# Side-chain replacements in an antibody Fv against a DUF306 protein

The starting design is an antibody Fv modelled against a DUF306 domain-containing protein from Actinomycetes. Its heavy chain (HC) and light chain (LC) sit around a target strand and the loop that follows it. Every structure and binding effect described here is predicted by computation, not measured.

Target sequence: MSTPARTDVVGRWLPEGGPPRAFLELRDNGDLAGHDGCNRFGGQQWSLDGKKVVTSGARVSTLMACPDVDTWLGQATTFVWDDGHLRAVGPDGTDLGVLLTDPD

Starting design: VH: QVQLVQSGAEVKKPGSSVKVSCKASGGSFSPFDYSWVRQAPGQGLEYLGWIDAEDGHTKYNEKFKGRVTITADKSTSTAYMELSSLRSEDTAVYYCARGLFAIEEGDARDYWGQGTMVTVSS VL: DVVMTQSPLSLPVTLGQPASISCRSSQSLLHSEVGNVLYWFQQRPGQSPRRLIYKVSNLVSGVPDRFSGSGSGTDFTLKISRVEAEDVGVYYCMQTLNERFTFGQGTKLEIK

Folding the sequences together gives this model.
Amino acid sequence: MSTPARTDVVGRWLPEGGPPRAFLELRDNGDLAGHDGCNRFGGQQWSLDGKKVVTSGARVSTLMACPDVDTWLGQATTFVWDDGHLRAVGPDGTDLGVLLTDPD
Amino acid sequence: QVQLVQSGAEVKKPGSSVKVSCKASGGSFSPFDYSWVRQAPGQGLEYLGWIDAEDGHTKYNEKFKGRVTITADKSTSTAYMELSSLRSEDTAVYYCARGLFAIEEGDARDYWGQGTMVTVSS
Amino acid sequence: DVVMTQSPLSLPVTLGQPASISCRSSQSLLHSEVGNVLYWFQQRPGQSPRRLIYKVSNLVSGVPDRFSGSGSGTDFTLKISRVEAEDVGVYYCMQTLNERFTFGQGTKLEIK
């Protein structure tokens, strides 16, 4: 398993198995934005440290409640490269789920 | 600074439709939510629905489902609300707003249009 | 739909005195991940509304600290510690549960 290049991680990523509308976007300019299936989030920056996509900056998001939606993507603070996939990790180190590249 | 400018006042007959526009300037149009709220004369605020300008997702107040359509045009930075089968009780000022439930970095600010008076009379 | 009930609907207050507005929801607004999805808005005479408070108790930037919000679940309160002339207007609570939003009836605050 090799360390990814920045160009490997730039783009749009979809949580495996949903929920609908959810995505993470890692922009070439260093911006991070996304949607957790209920709430839009953004206002943060990302950088690549080895295999880790680390996030920084103040998070901006909508504040809706969606009881029937698993919003795990919105809780992620780090994403770890794993052979063409990203593994979302929470602030306590919990493995939240897997992200796959958006085929367009 | 973000500004929302709405289309002008309208006088309509019962049974017709009205489409109100809300043009955003002074910032990015997407990926924000745009909401529509109305206020009948002397009455309180009533929520109609909202659109996510990024993906076109909409949610409507059930009271108006079937009569209200909310759309967004990224190319013109404009949100629209269309209300069909108009009745006299639809007479109200119609507001658009951005960020009613969003928190922007540092201030959680909402932005409102100036309101559009729609009068329905025979 | 979630029904939001405000009390009182009319609130005459002596300048410089405290004011308190109650908002009760027909079901709990507490969500395990986002907390209580409850907002307060102010509409001054002849103006568009503006948000004062988000998520029960957080003041929007530029809102004076004499405003405060509290509550949880189904019972929420907006307080003004010392009412000023500029506080005249109508106050609304609003909820955003299930992406469907409802306002309370409004509380008209007047200086008596």

Numbering is sequential along each chain, and residues without an HC or LC label belong to the target.

HC Phe101 and HC Ile103 form backbone hydrogen bonds with Leu63 and Ser61, while HC Trp50 lies against Met64. LC His31, LC Val34 and LC Val37 gather around Ala65. HC Asp52, HC Asp55 and LC Glu99 form salt bridges with Arg21, and HC Asp52 also reaches Arg40.

## HC proline 31 to phenylalanine and HC isoleucine 103 to valine

These replacements leave predicted binding essentially unchanged. HC Pro31 rests on Arg40 and makes a backbone hydrogen bond to it, whereas phenylalanine only grazes Arg40 and Gly42. HC Val103 keeps isoleucine's backbone bond to Ser61 and its contact with Leu63, as suits a similarly branched side chain. The starting design remains the template.

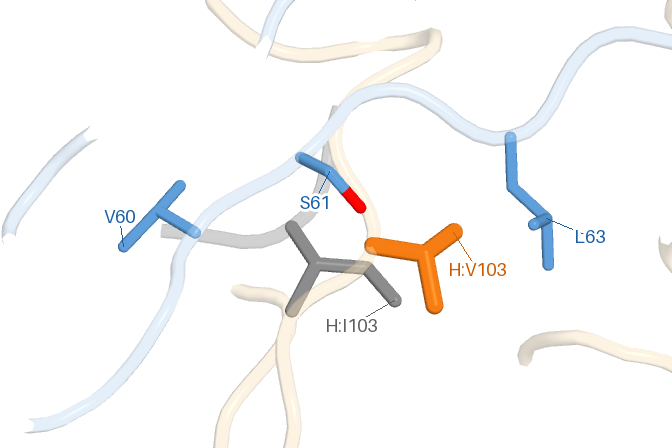
HC isoleucine 103 to valine beside Val60, Ser61 and Leu63, with the old side chain gray, the new one orange and target residues blue. In every panel, a dashed line is a polar contact in that particular model; only those that persist from model to model count as bonds in the text.

## LC glutamate 33 to tyrosine

With tyrosine here, the mutant is a better predicted binder and becomes the template. Glutamate hydrogen-bonds to Thr71 and Gln75; tyrosine bonds to the Gly74 backbone and lies against Gly74 and Gln75. The ring probably helps by adding contact surface while retaining a polar tip.

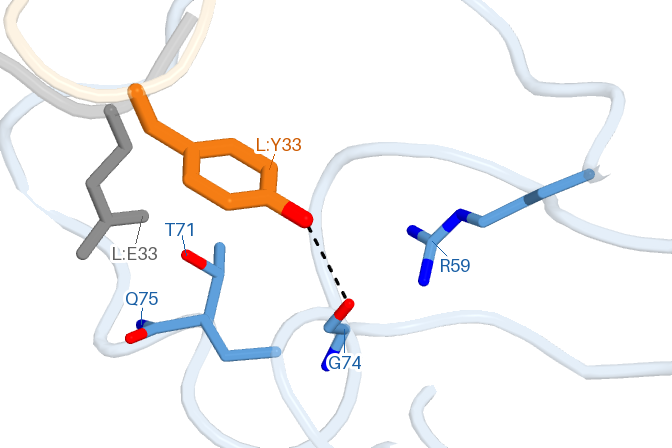
LC glutamate 33 to tyrosine near Arg59, Thr71, Gly74 and Gln75.

## HC histidine 57 to lysine

Predicted affinity is lower with lysine, so histidine stays. In the template its ring lies against Arg21. Lysine would bring a positive charge next to that arginine, but the mutant cannot be placed reliably on the target, so repulsion is only a possible explanation.

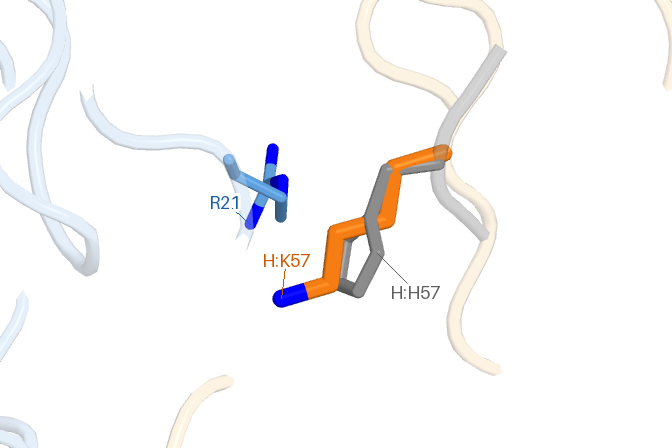
HC histidine 57 to lysine beside Arg21, with the mutant overlaid on the template's pose.

## HC proline 31 to asparagine and HC phenylalanine 101 to glycine

This pair scores far below the template and is dropped. Beforehand, HC Pro31 touches Arg40, and HC Phe101 covers Thr62 and Met64 while its backbone bonds to Leu63. Glycine removes the ring and may loosen the loop. The mutant's modelled position is uncertain, however, and neither replacement is tested alone.

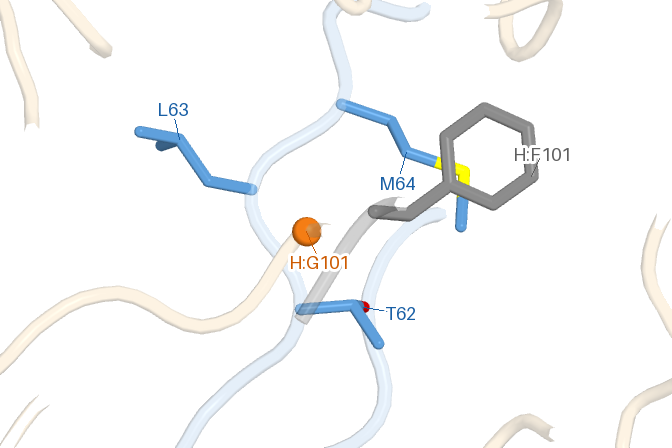
HC phenylalanine 101 to glycine beside Thr62, Leu63 and Met64.

## LC leucine 97 to phenylalanine

The predicted effect of phenylalanine is positive, and it is carried forward. Leucine contacts Pro67, whereas the ring reaches both Ala65 and Pro67, and neighbouring LC Thr96 gains contact with Met64. Broader nonpolar coverage of the target loop may explain the gain in this template.

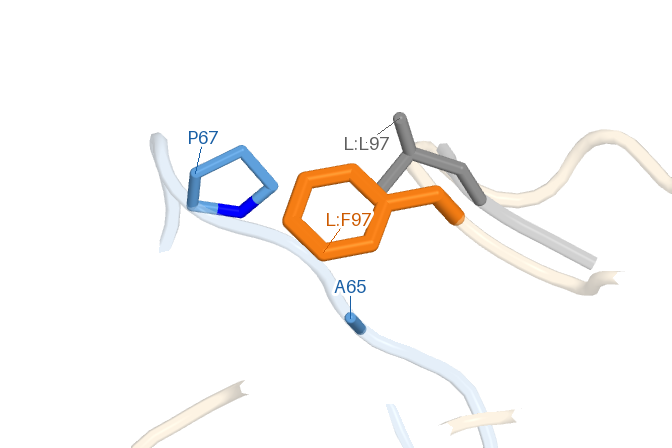
LC leucine 97 to phenylalanine beside Ala65 and Pro67.

## LC valine 34 to glycine

Glycine makes a much poorer predicted binder, and valine is retained. Valine nestles against Leu63 and Ala65, while glycine holds no lasting contact. LC Tyr33 also loses its hydrogen bonds to Arg59 and the Gly74 backbone, and LC Thr96 leaves Met64. Valine therefore seems both to fill space and to steady its surroundings.

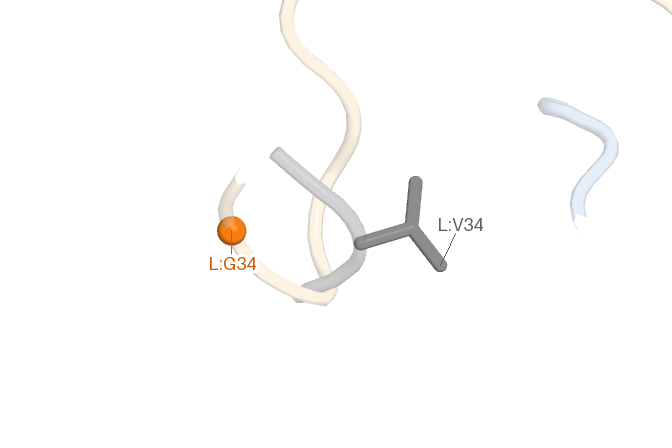
LC valine 34 to glycine, with the template overlaid on the mutant's pose and no target residue near enough to draw.

## HC aspartate 52 to threonine

Predicted binding is sharply reduced with threonine, so the template stands. Aspartate forms salt bridges with Arg21 and Arg40, whereas neutral threonine has no consistent partner on the target. HC Glu54 loses touch with Arg40, as does LC Tyr33 with Gly74. HC Asp33 picks up a salt bridge to Arg40, apparently too little to replace a charge positioned to serve both arginines.

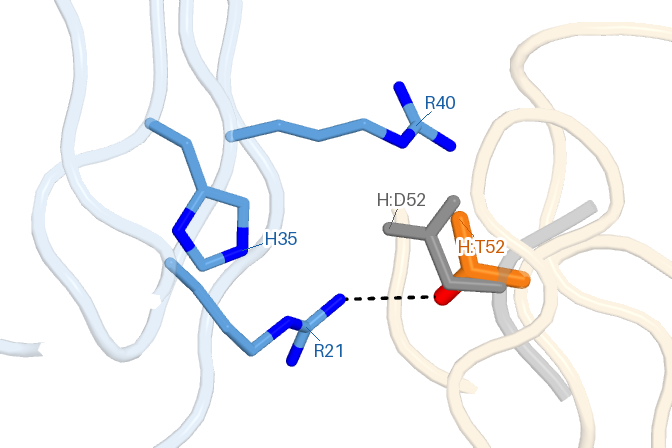
HC aspartate 52 to threonine near Arg21, His35 and Arg40.

## LC histidine 31 to phenylalanine

The phenylalanine mutant scores above the template and takes its place. Both rings rest on Ala65, and the less polar one may better suit alanine's methyl group. The contacts alone do not explain the gain, since LC Tyr33 gives up its hydrogen bonds to Arg59 and Gly74 along with its packing against Gly74.

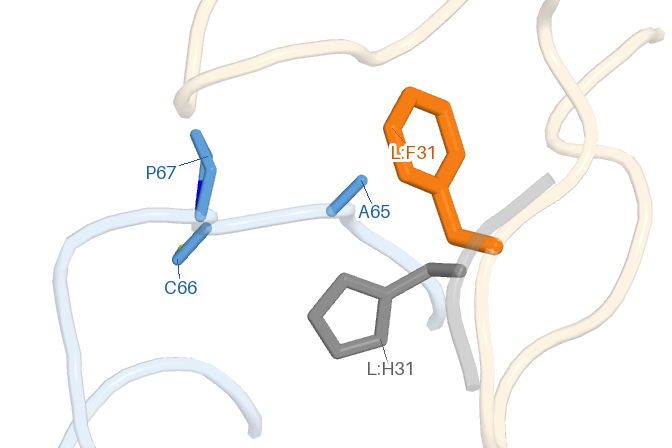
LC histidine 31 to phenylalanine beside Ala65, Cys66 and Pro67.

## LC tyrosine 33 to asparagine and LC glutamate 99 to arginine

Together these give far lower predicted affinity, and neither is kept. LC Tyr33 lies against Gln75 and hydrogen-bonds to it, while asparagine merely brushes Thr71. LC Arg99 preserves glutamate's contacts with Met64 and Cys66 but trades the Arg21 salt bridge for one with Asp68. LC Val37 also loses Met64. Either the positive charge near Arg21 or the missing ring could be responsible.

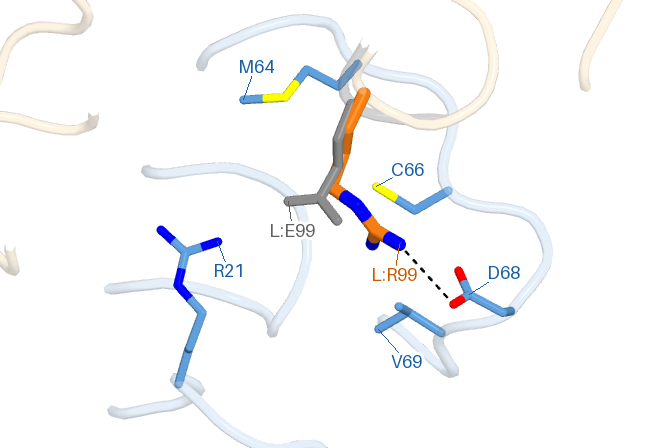
LC glutamate 99 to arginine among Arg21, Met64, Cys66 and Asp68.

## LC valine 34 to glycine alongside LC Phe31

On the current template, glycine has a negative predicted effect and is again set aside. Valine's contact with Leu63 disappears, and LC Glu99 loses Met64. The backbone bond to Leu63 shifts from HC Phe101 to HC Ala102, HC Glu104 gains one with Ser61, and LC Phe97 reaches Ala65. This rearrangement apparently fails to make up for the missing side chain.

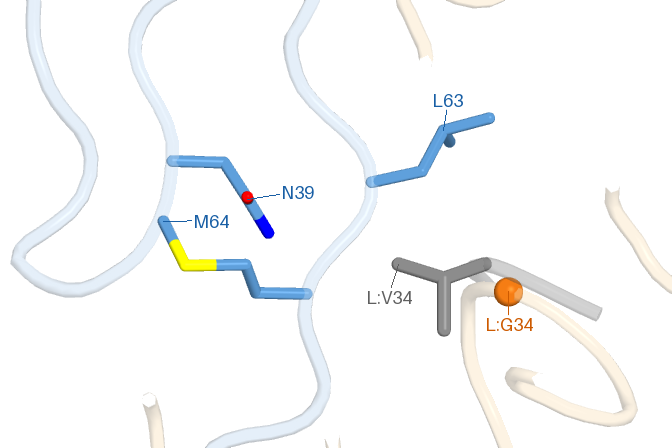
LC valine 34 to glycine near Asn39, Leu63 and Met64.

## HC aspartate 33 to glutamate and LC phenylalanine 97 to leucine

Predicted binding is improved, and both replacements enter the template. HC Asp33 hardly reaches Thr62, whereas the longer glutamate rests against it. LC Phe97 touches only Pro67 at this stage, while the restored leucine also meets Ala65. Elsewhere, LC Phe31 gains contact with Pro67, LC Val34 with Ala65 and LC Phe101 with Met64. Neither replacement can take the credit alone, and given phenylalanine's earlier advantage, leucine need not be the better residue in itself.

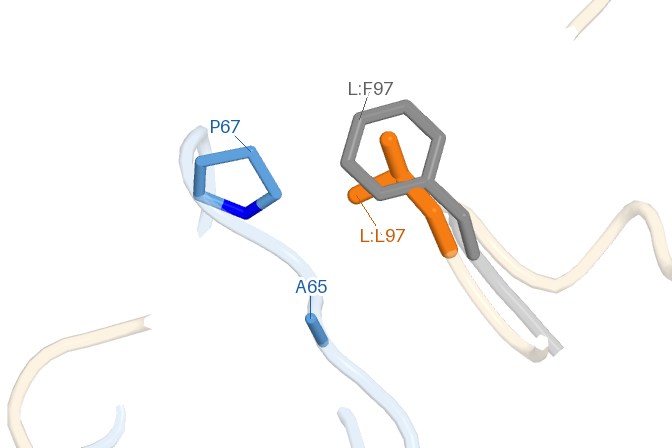
LC phenylalanine 97 to leucine beside Ala65 and Pro67.

## HC aspartate 55 to asparagine and LC leucine 97 to glutamine

This mutant is a far poorer predicted binder and is not carried forward. HC Asp55 pairs with Arg21 and Arg40, but asparagine keeps no stable contact. HC Asp52 also loses its salt bridges, and HC Glu54 leaves Arg40. Glutamine only skims Ala65 and Pro67, which leucine covers. Lost charge and lost nonpolar contact may both contribute, despite a new backbone hydrogen bond from HC Pro31 to Arg40 and contact between HC Glu105 and Arg59.

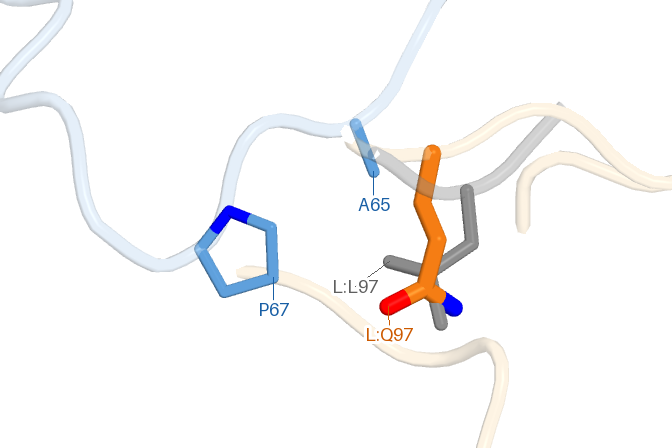
LC leucine 97 to glutamine beside Ala65 and Pro67.

## LC threonine 96 to leucine

Leucine leaves predicted affinity about the same, and the template keeps threonine. Both residues touch Met64 and share a backbone hydrogen bond with Ala65. The hydroxyl's bond to the Leu63 backbone is lost, as is the contact of LC Phe101 with Met64. Leucine's larger nonpolar surface may offset those losses.

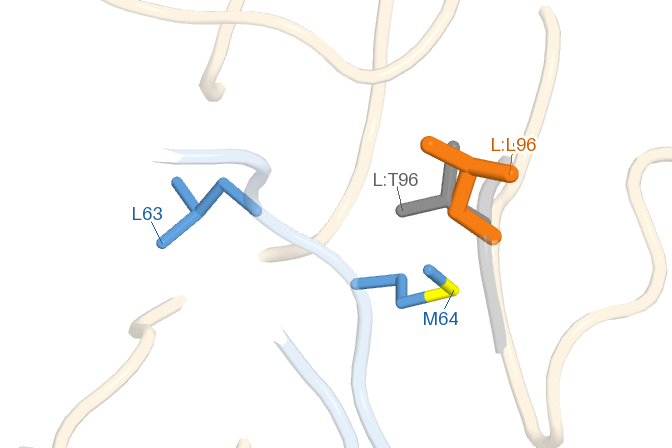
LC threonine 96 to leucine beside Leu63 and Met64.

## LC leucine 97 to valine

The valine mutant scores about level with the template, so leucine stays. The shorter side chain gives up Pro67 and only grazes Ala65. Leucine's close fit against those residues thus appears dispensable, at least when another nonpolar residue takes its place.

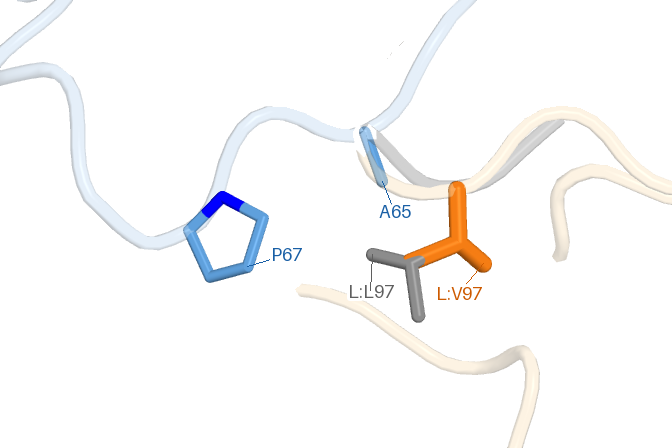
LC leucine 97 to valine beside Ala65 and Pro67.

## LC leucine 97 to proline and LC phenylalanine 101 to tyrosine

The predicted effect of this pair is strongly negative, and the template is unchanged. Proline loses Pro67 and scarcely meets Ala65, while tyrosine fails to keep phenylalanine's contact with Met64. LC Val37 and LC Thr96 also lose Met64, and LC Val34 loses Ala65. Since valine at LC 97 sheds similar contacts to proline without penalty, proline's backbone constraint or tyrosine's added hydroxyl seems a likelier cause, though this mutant cannot separate them.

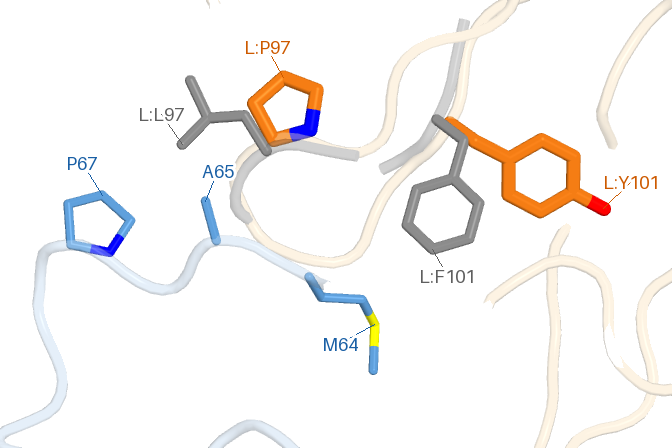
LC leucine 97 to proline and LC phenylalanine 101 to tyrosine near Met64, Ala65 and Pro67.

## The resulting design

The best design of the series carries HC aspartate 33 to glutamate, LC histidine 31 to phenylalanine and LC glutamate 33 to tyrosine. It is a far better predicted binder than the start, and its interface is modelled with confidence.

Final design: VH: QVQLVQSGAEVKKPGSSVKVSCKASGGSFSPFEYSWVRQAPGQGLEYLGWIDAEDGHTKYNEKFKGRVTITADKSTSTAYMELSSLRSEDTAVYYCARGLFAIEEGDARDYWGQGTMVTVSS VL: DVVMTQSPLSLPVTLGQPASISCRSSQSLLFSYVGNVLYWFQQRPGQSPRRLIYKVSNLVSGVPDRFSGSGSGTDFTLKISRVEAEDVGVYYCMQTLNERFTFGQGTKLEIK

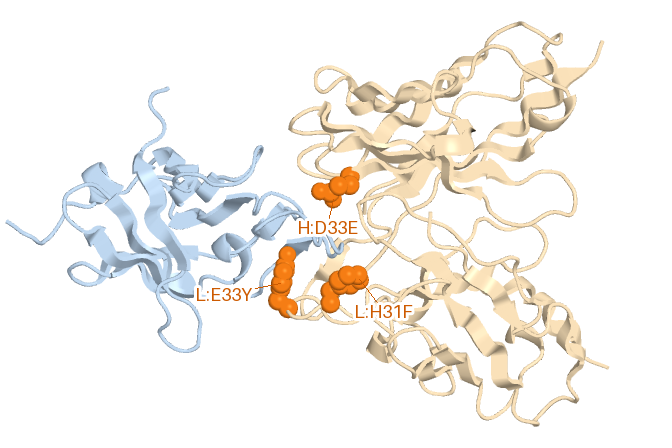
The whole final complex, with the target pale blue, the binder pale orange and side chains that differ from the start as orange spheres.

## What this target wants from a binder

The predictions favor acidic side chains facing Arg21 and Arg40. The clearest case is HC Asp52, with support for HC Asp55 and LC Glu99 coming only from paired replacements. Beside Arg21, HC His57 is preferred to lysine.

From Thr62 to Pro67, they favor nonpolar cover around backbone hydrogen bonds. Single replacements support LC Phe31 and LC Val34, while HC Trp50, HC Phe101 and LC Phe101 surround Met64 in the model. Tyrosine is preferred to glutamate at LC 33, near Gln75, and HC Glu33 reaches Thr62, though its own contribution is not isolated. LC 96 tolerates leucine, and LC 97 accepts leucine, valine or phenylalanine.

The predictions argue against removing negative charge or adding positive charge near the arginines, and against glycine at LC 34. With less certainty, they also disfavor glycine at HC 101, glutamine or proline at LC 97, and tyrosine at LC 101.